Client: The target is RHO guanyl-nucleotide exchange factor 3 from Pentapetalae: MILHLIMFAATVFGQNLRLEPLETEKRALWKREMNCLLSVCDYIVEFIPRCQNLSNGATVEVMESRPRADIYINLPALRKLDSMLMEALDSFQNTEFWYAEEGSLSMKSARSSTGSFRKVIVQRKEEKWWLPVPLVPSEGLSDKARKQLKNKRESTNQIHKAAMAINSSILSEMEIPDSYMTTLPKCGKSSVGDSIYRYMSGSGRFFPEQLLDCLNISSEHEAVQLADRVEASMYTWRRKSCLSNSKNSWNMVKDLMSTTERTDKNYVMAERAETLLFCLKQRYPELSQTSLDICKIQYNKDVGKAVLESYSRVLEGLAFNIVAWIDDVLYVDKTMRGSE

The starting minibinder is: GEREEFAESVREEIEKLIEFIEEIRFRYYYAYQQAQLLLRAAHLLLKIFENLPRNEKLFKELKESFKFLREEVKELFKEVEDREEYRRRRRRRR

Here is the predicted structure of the unmutated complex.
Amino acid sequence: MILHLIMFAATVFGQNLRLEPLETEKRALWKREMNCLLSVCDYIVEFIPRCQNLSNGATVEVMESRPRADIYINLPALRKLDSMLMEALDSFQNTEFWYAEEGSLSMKSARSSTGSFRKVIVQRKEEKWWLPVPLVPSEGLSDKARKQLKNKRESTNQIHKAAMAINSSILSEMEIPDSYMTTLPKCGKSSVGDSIYRYMSGSGRFFPEQLLDCLNISSEHEAVQLADRVEASMYTWRRKSCLSNSKNSWNMVKDLMSTTERTDKNYVMAERAETLLFCLKQRYPELSQTSLDICKIQYNKDVGKAVLESYSRVLEGLAFNIVAWIDDVLYVDKTMRGSE
Amino acid sequence: GEREEFAESVREEIEKLIEFIEEIRFRYYYAYQQAQLLLRAAHLLLKIFENLPRNEKLFKELKESFKFLREEVKELFKEVEDREEYRRRRRRRR
């Protein structure tokens, strides 16, 4: 029963997408499956040589097991985020909002309820057509309820960012497969394209959010494709920067002995690409993992990193969805209050 | 033996999930997310099996987890098929 955690997360996303406490049975299942998954980490230790002094004055080297540092650091953080998300769900007991039953949102019955009910139905994205629709009182939520929702939204958004940061950190420690490195373009400019390159290579400060504002990204697919191209360029420029620095090792020694700042164009471009990639992932939190991320996960043989990556990814997805569900309620609330 | 058959069964389920994900490509955002999570679970189950020391208690747990995984995959496929048929029937009746 080790991997029911991921099954429970799929169930929460697909079948019970409401802001409400988990049923007692589902909560117990989540906790049990989480503990089962994390118990795999009990088999993941590192061995460190240690000298022991024997009573006869001799010393021997013995191998002692210790919890692996990445697990020791990340696992308690993830367990705290998990607990905070479960508490957030539990806090949605006896709310002022509720959810329509499936058939009640037909065009015929929707008009009789609220006069603005059709606006809510029309605005939902096509991929959400089977999801429950939140409803609020005709005059909207109370000021207290609205404030509590906004506070929960912000706290859950911070959980989302924390889980995402942990996931990114774990992925950054995974080896880049040789198969990915051989597919990198010779020139980083060709990957990102002329217009993006021109903006990134300009003098002065780099403003990646302004660049993203100017790009007409209209879909998740376009955002993922851009992320893949920016990431490939980043590693192409890093590779060239490392080769350049190796050939100029004497110059590196001279630079360390002077106060003159060394500027390597490949290094600067790689740094700007990294910043752009980070901003892109922040702007599109629903973004699918990049081609490099997928390659890393596929080729990674370290079970500890795989468990940490999977756990953080599940918590990231849950936090994102809770924020989206709160936004749905707040949107309905704003519509009922402001359309008068 | 039994262990090799287990690993092969997990790989087959992974292939089914990959094909399903390509078939639904961004049409059903939440079903796409569910399928990716199930695929992640299958990959993790296989990595645990292949990369940790042999342990019969762990193997029994992996087999139970895989059985549950297969059932959830089957339910996801059926739910998407049922929802697509429902949408087609609604469109035809207009």

What is the site like?

Consultant: It is mostly helical. The target offers nonpolar side chains such as Met7, Ile294, Ile297 and Val303, loop tryptophans Trp129 and Trp130, and charged residues including Glu126, Lys301 and Arg313. All structures and binding outcomes here are computational estimates, and none has been measured.

Client: Call the best design so far the template. What does round one's Ala41Asp/His43Tyr do in helix 2?

Consultant: The predicted effect is neutral, so the template stays. The starting binder has no reliable placement on the target. Here Asp41 meets target Ile6 and binder Tyr43 meets target Gln298, without evident benefit.

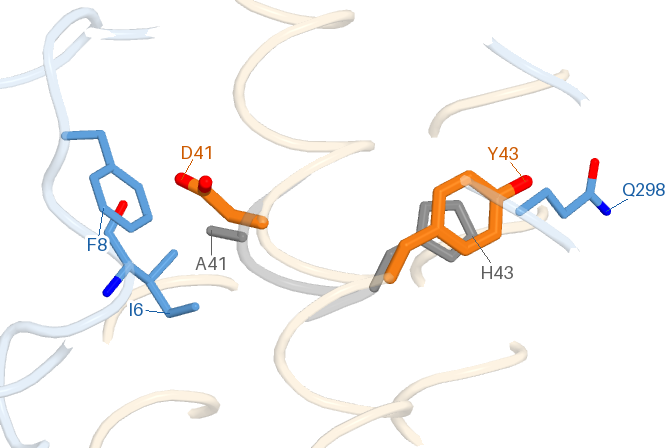
Ala41Asp/His43Tyr with target Ile6, Phe8 and Gln298, showing old side chains in gray, new ones in orange and target residues in blue. Throughout, dashed lines are the polar contacts of just the one model drawn; a bond that most other predictions lack is treated as absent in the text.

Client: And Arg40Glu/Ile48Gly, in the same helix?

Consultant: The predicted effect is negative. One mutation reverses a charge and the other may loosen the helix, but neither design docks convincingly, so contacts cannot explain it.

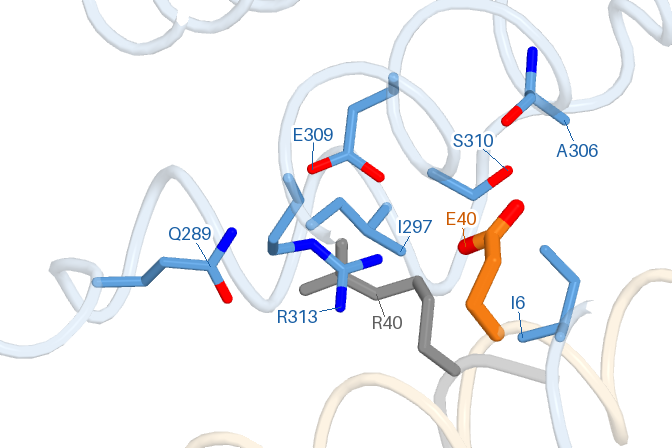
Arg40Glu with target Gln289, Ile297, Glu309 and Arg313.

Client: What about Tyr28Met/Asn51Tyr/Tyr86Ile?

Consultant: This is also predicted to be negative. The mutations lie in a loop, helix 2 and helix 3 respectively, and the placement remains too uncertain to suggest why.

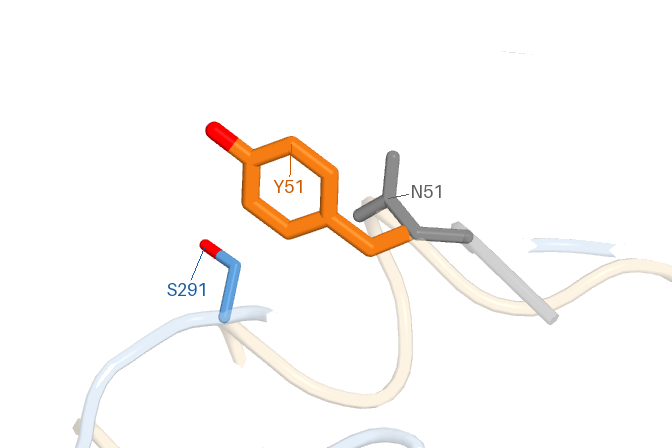
Asn51Tyr near target Ser291, with the old binder laid onto the new pose.

Client: How does Tyr30Trp/Phe68Tyr/Arg83Met fare?

Consultant: The prediction is essentially unchanged, and the starting design remains the template. Trp30 in helix 2 rests on target Glu127 and Trp129. From helix 3, Tyr68 meets target His4 and Met7, and Met83 meets target Glu126 and Glu127.

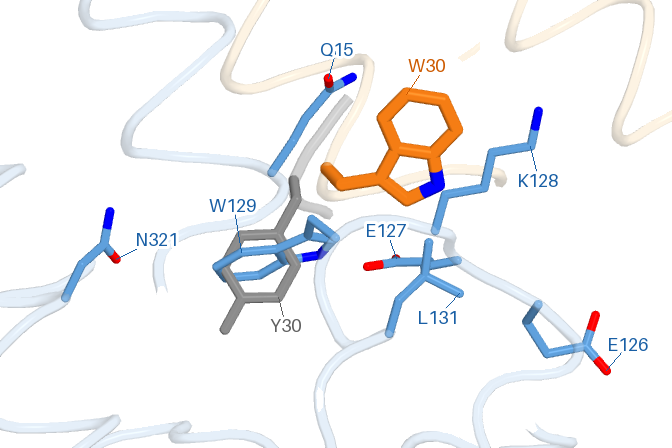
Tyr30Trp with target Gln15, Glu127 and Trp129.

Client: What happens with Tyr30His/Lys47Val/Tyr86Trp?

Consultant: The predicted effect is strongly positive, making this the template. The binder now has a defined placement. His30 hydrogen-bonds to the backbone of target Gly14 and lies against target Trp130, while Val47 in helix 2 touches target Lys301 and Val303. Trp86 makes no lasting contact. Removing a lysine beside target Lys301 may relieve repulsion, but no mutation can be credited alone.

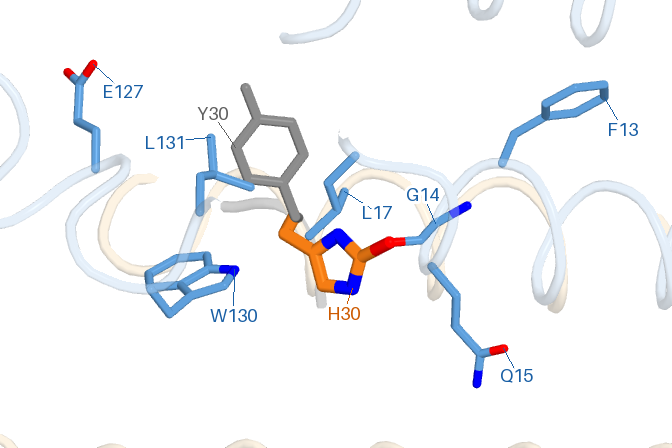
Tyr30His with target Gly14, Gln15 and Trp130.

Client: On that template, what does Leu37Gly/Leu38Pro/Arg94Lys do?

Consultant: It has a large negative predicted effect. Both helix 2 leucines had touched target Ala10, with Leu37 also reaching target Val314, whereas terminal Arg94 had no stable partner. The defined placement is lost, plausibly because glycine and proline remove packing and destabilize the helix.

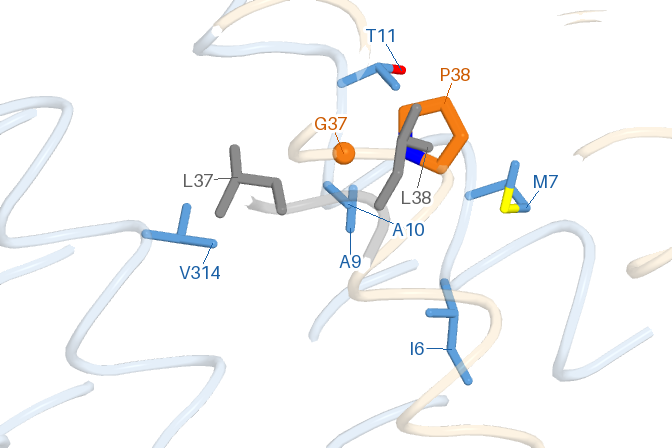
Leu37Gly/Leu38Pro with target Ala10 and Val314.

Client: And Val47Ile/Leu69Ile/Arg83Tyr?

Consultant: The prediction is strongly negative. Ile47 keeps target Val303 but trades Lys301 for Ala306. In helix 3, positions 69 and 83 still meet target Met7 and Trp129 respectively. Binder Tyr29 loses target Glu286, while binder His43 gains hydrogen bonds to the target backbone. These mixed changes do not readily explain so large a drop.

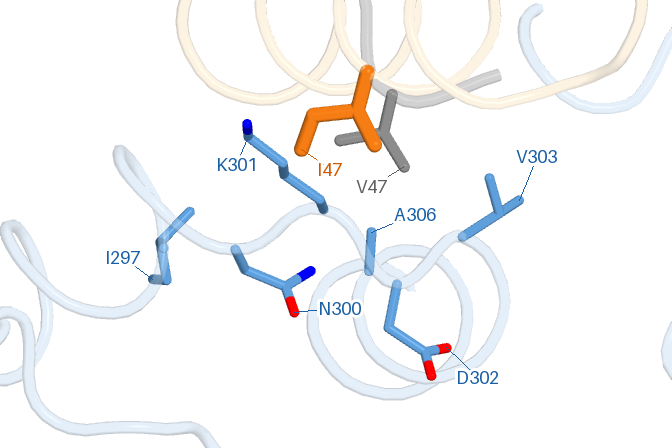
Val47Ile with target Lys301, Val303 and Ala306.

Client: What comes of Arg25Trp/Ser65Leu/Glu72Met?

Consultant: A negative effect is predicted. Loop position 25 moves from target Val224 to His221. In helix 3, Leu65 touches target Leu3 as serine did, and Met72 rests on target Met7, where glutamate only grazed target Thr11. Binder His30 also gains target Leu17, so the contacts leave the decline unexplained.

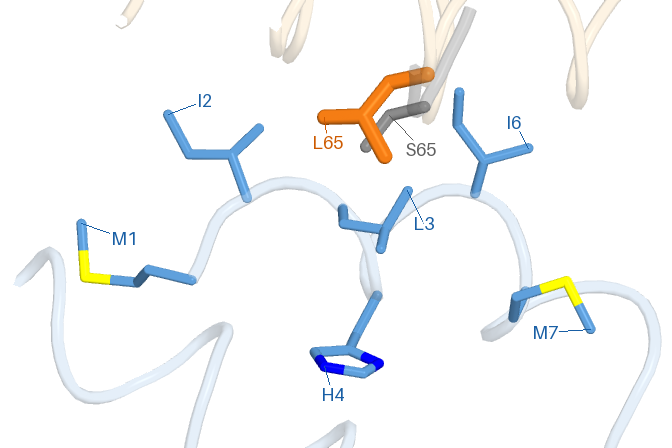
Ser65Leu with target Leu3, His4 and Met7.

Client: How about His43Tyr/Leu58Ile?

Consultant: The predicted effect is positive, and both mutations join the template. Binder Tyr43 lies against target Ile297 and Gln298, as histidine did. Ile58 in helix 3 reaches the target's own Tyr43, where leucine had no steady partner. The binder shifts, bringing its Leu52 and Asn55 to that same tyrosine, while its Phe26 and Tyr29 lose contacts. Closer packing around the target's ring may explain the gain.

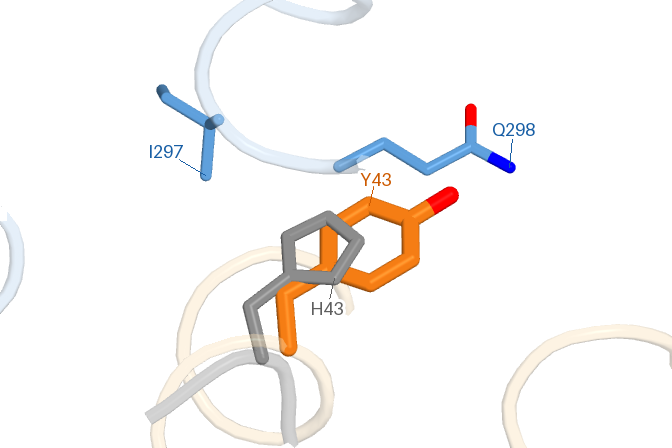
His43Tyr with target Ile297 and Gln298.

Client: What does Gln33Arg/Tyr43His give?

Consultant: Its predicted effect is negative. Arg33 in helix 2 hydrogen-bonds to the backbone of target Glu286, which glutamine only brushed. However, the binder shifts, His43 lacks tyrosine's contact with target Ile297, and binder Glu61 leaves target Met1. This suggests tyrosine suits position 43, though the reversal is not isolated.

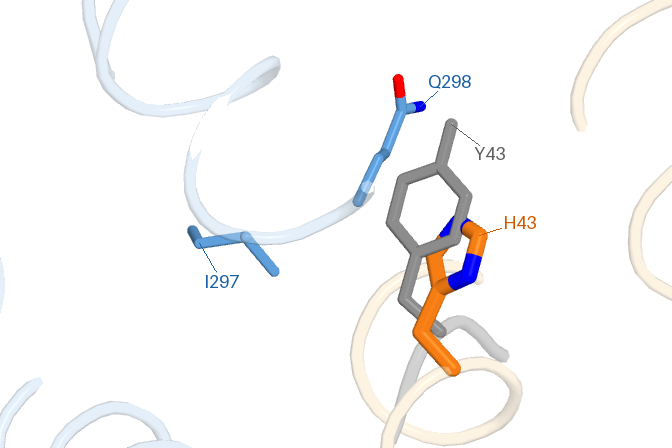
Tyr43His with target Ile297 and Gln298.

Client: And the round with Gln36Ile/Asn51Asp/Glu64Asn?

Consultant: It comes out strongly negative in the prediction. Ile36 in helix 2 engages target Ile294 more fully, and position 64 in helix 3 stays marginal. Position 51 moves from target Lys301 to Val303, which binder Leu52 loses. A carboxylate beside that nonpolar side chain may be costly, despite new salt bridges from binder Arg40 and Glu50 to target Glu309 and Lys301.

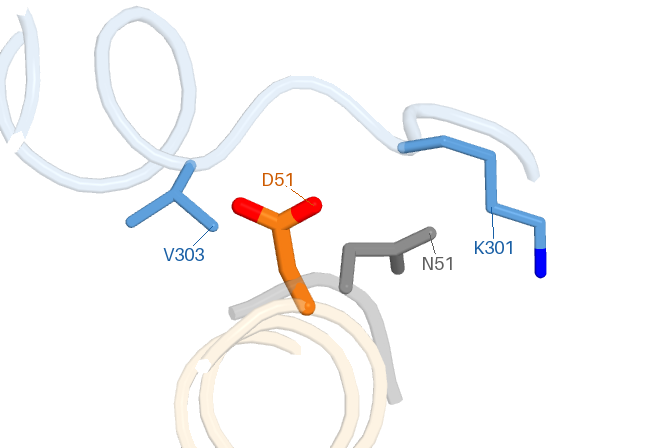
Asn51Asp with target Lys301 and Val303.

Client: What about Val47Thr/Leu52Phe?

Consultant: Again the predicted effect is large and negative. Thr47 keeps target Lys301 and adds Val303, while loop residue Phe52 keeps target Tyr43 but loses Val303. The binder shifts and the same salt bridges appear, but its Asn51 leaves target Lys301 and its Asn55 loses the hydrogen bond to target Tyr43. Added polarity at 47 or bulk at 52 may disturb this patch.

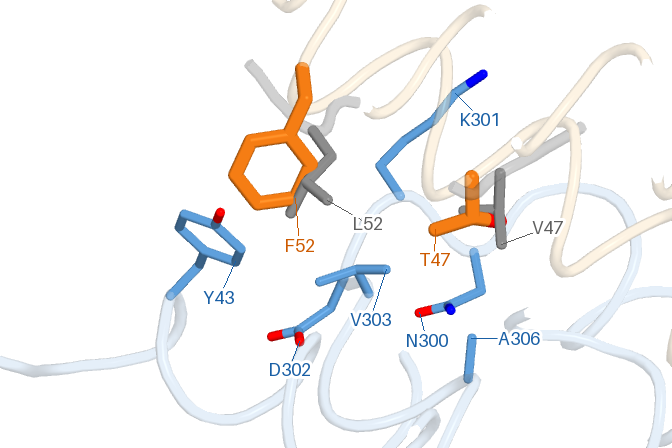
Val47Thr/Leu52Phe with target Tyr43, Lys301 and Val303.

Client: How does Arg25Asn/Asn55Val/Leu62Arg turn out?

Consultant: The computed effect is strongly negative, with no dependable placement. Arg25 had only skimmed target His221. Valine at loop position 55 cannot make asparagine's side-chain hydrogen bonds, which may cost the link to target Tyr43. Leu62 in helix 3 had no regular target contact, so arginine there might instead upset the binder's fold.

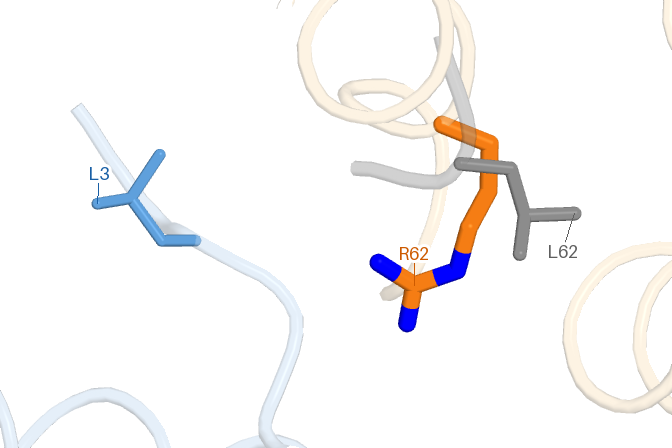
Leu62Arg with target Leu3.

Client: And Leu37Asp/Arg40Leu?

Consultant: The predicted effect is positive, and this becomes the template. Arg40 had hydrogen-bonded to target Gln289 but sat near the like charge of target Arg313. Leu40 fits against target Gln289, Ile297 and Arg313, presumably without that repulsion. Position 37 makes only glancing contact before and after. The binder also shifts, letting its Tyr29 touch target Val224 and hydrogen-bond to target Ser288. Either mutation could contribute.

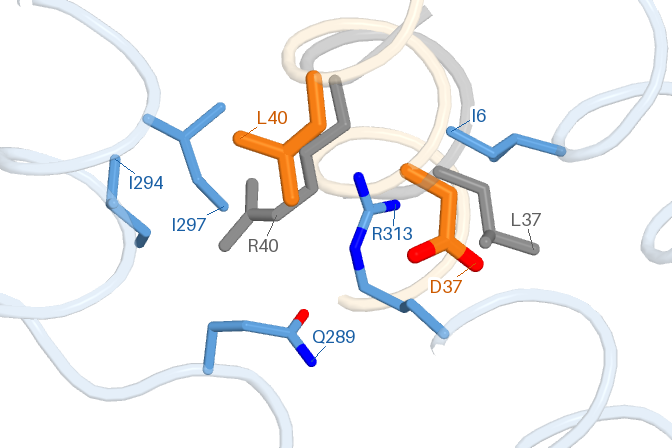
Leu37Asp/Arg40Leu with target Gln289, Ile297 and Arg313.

Client: What does Tyr28Asn/His30Arg/Leu40His do?

Consultant: The prediction is negative, so the template stays. Position 28 loses its faint contact with target Trp129, and Arg30 still meets target Trp130. His40 keeps similar packing and hydrogen-bonds to target Gln289. Losses elsewhere may matter more: binder Glu61 leaves target Cys36, and binder Arg90 loses its salt bridge to target Glu126.

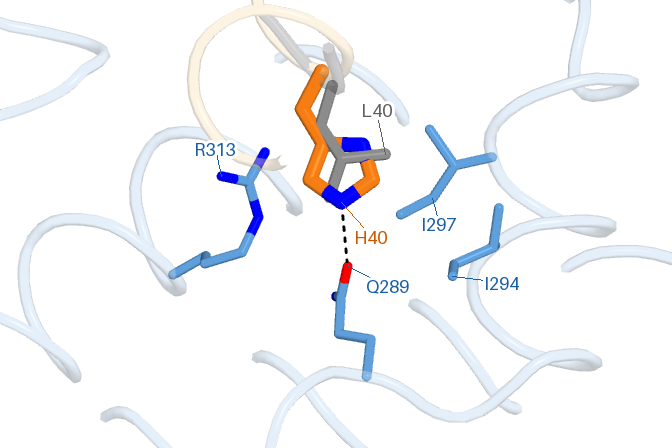
Leu40His with target Gln289, Ile294, Ile297 and Arg313.

Client: Which design is best overall?

Consultant: The one carrying Tyr30His/Leu37Asp/Arg40Leu/His43Tyr/Lys47Val/Leu58Ile/Tyr86Trp, which has a confidently modelled interface and far better predicted binding than the start: GEREEFAESVREEIEKLIEFIEEIRFRYYHAYQQAQDLLLAAYLLLVIFENLPRNEKIFKELKESFKFLREEVKELFKEVEDREEWRRRRRRRR

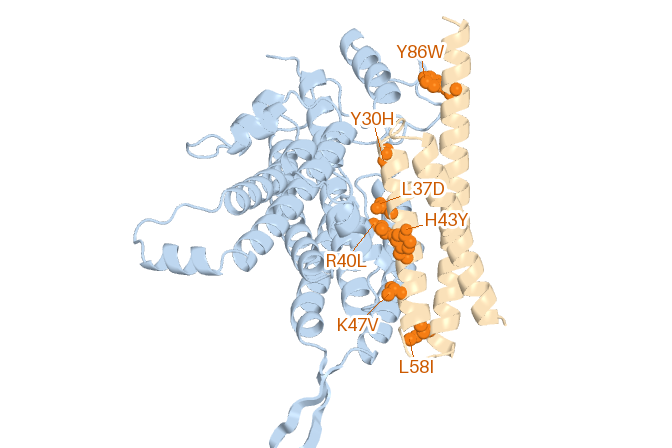
The whole final complex, with the target pale blue, the binder pale orange and side chains that differ from the start as orange spheres.

Client: So what does this target want from a binder?

Consultant: The predictions favor an intact helix 2 with uncharged side chains at its main contacts: leucine at 40 beside target Ile297 and Arg313, tyrosine at 43 on target Ile297 and Gln298, and valine at 47 and asparagine at 51 against target Lys301. Earlier in that helix, Tyr29 hydrogen-bonds to target Ser288 and His30 meets target Trp130.

Around target Tyr43, they favor the binder's aliphatic Leu52 and Ile58 with hydrogen-bonding Asn55. Helix 3 covers target Met7 with nonpolar Phe68 and Leu69, and reaches target Glu126 with Arg83 and Arg90.

Because the mutations come in groups, individual preferences are inferences. Still, the predictions argue against glycine or proline in helix 2, charge at 40, 47, 51 or 62, and assuming that a similar side chain or an extra salt bridge will improve the fit.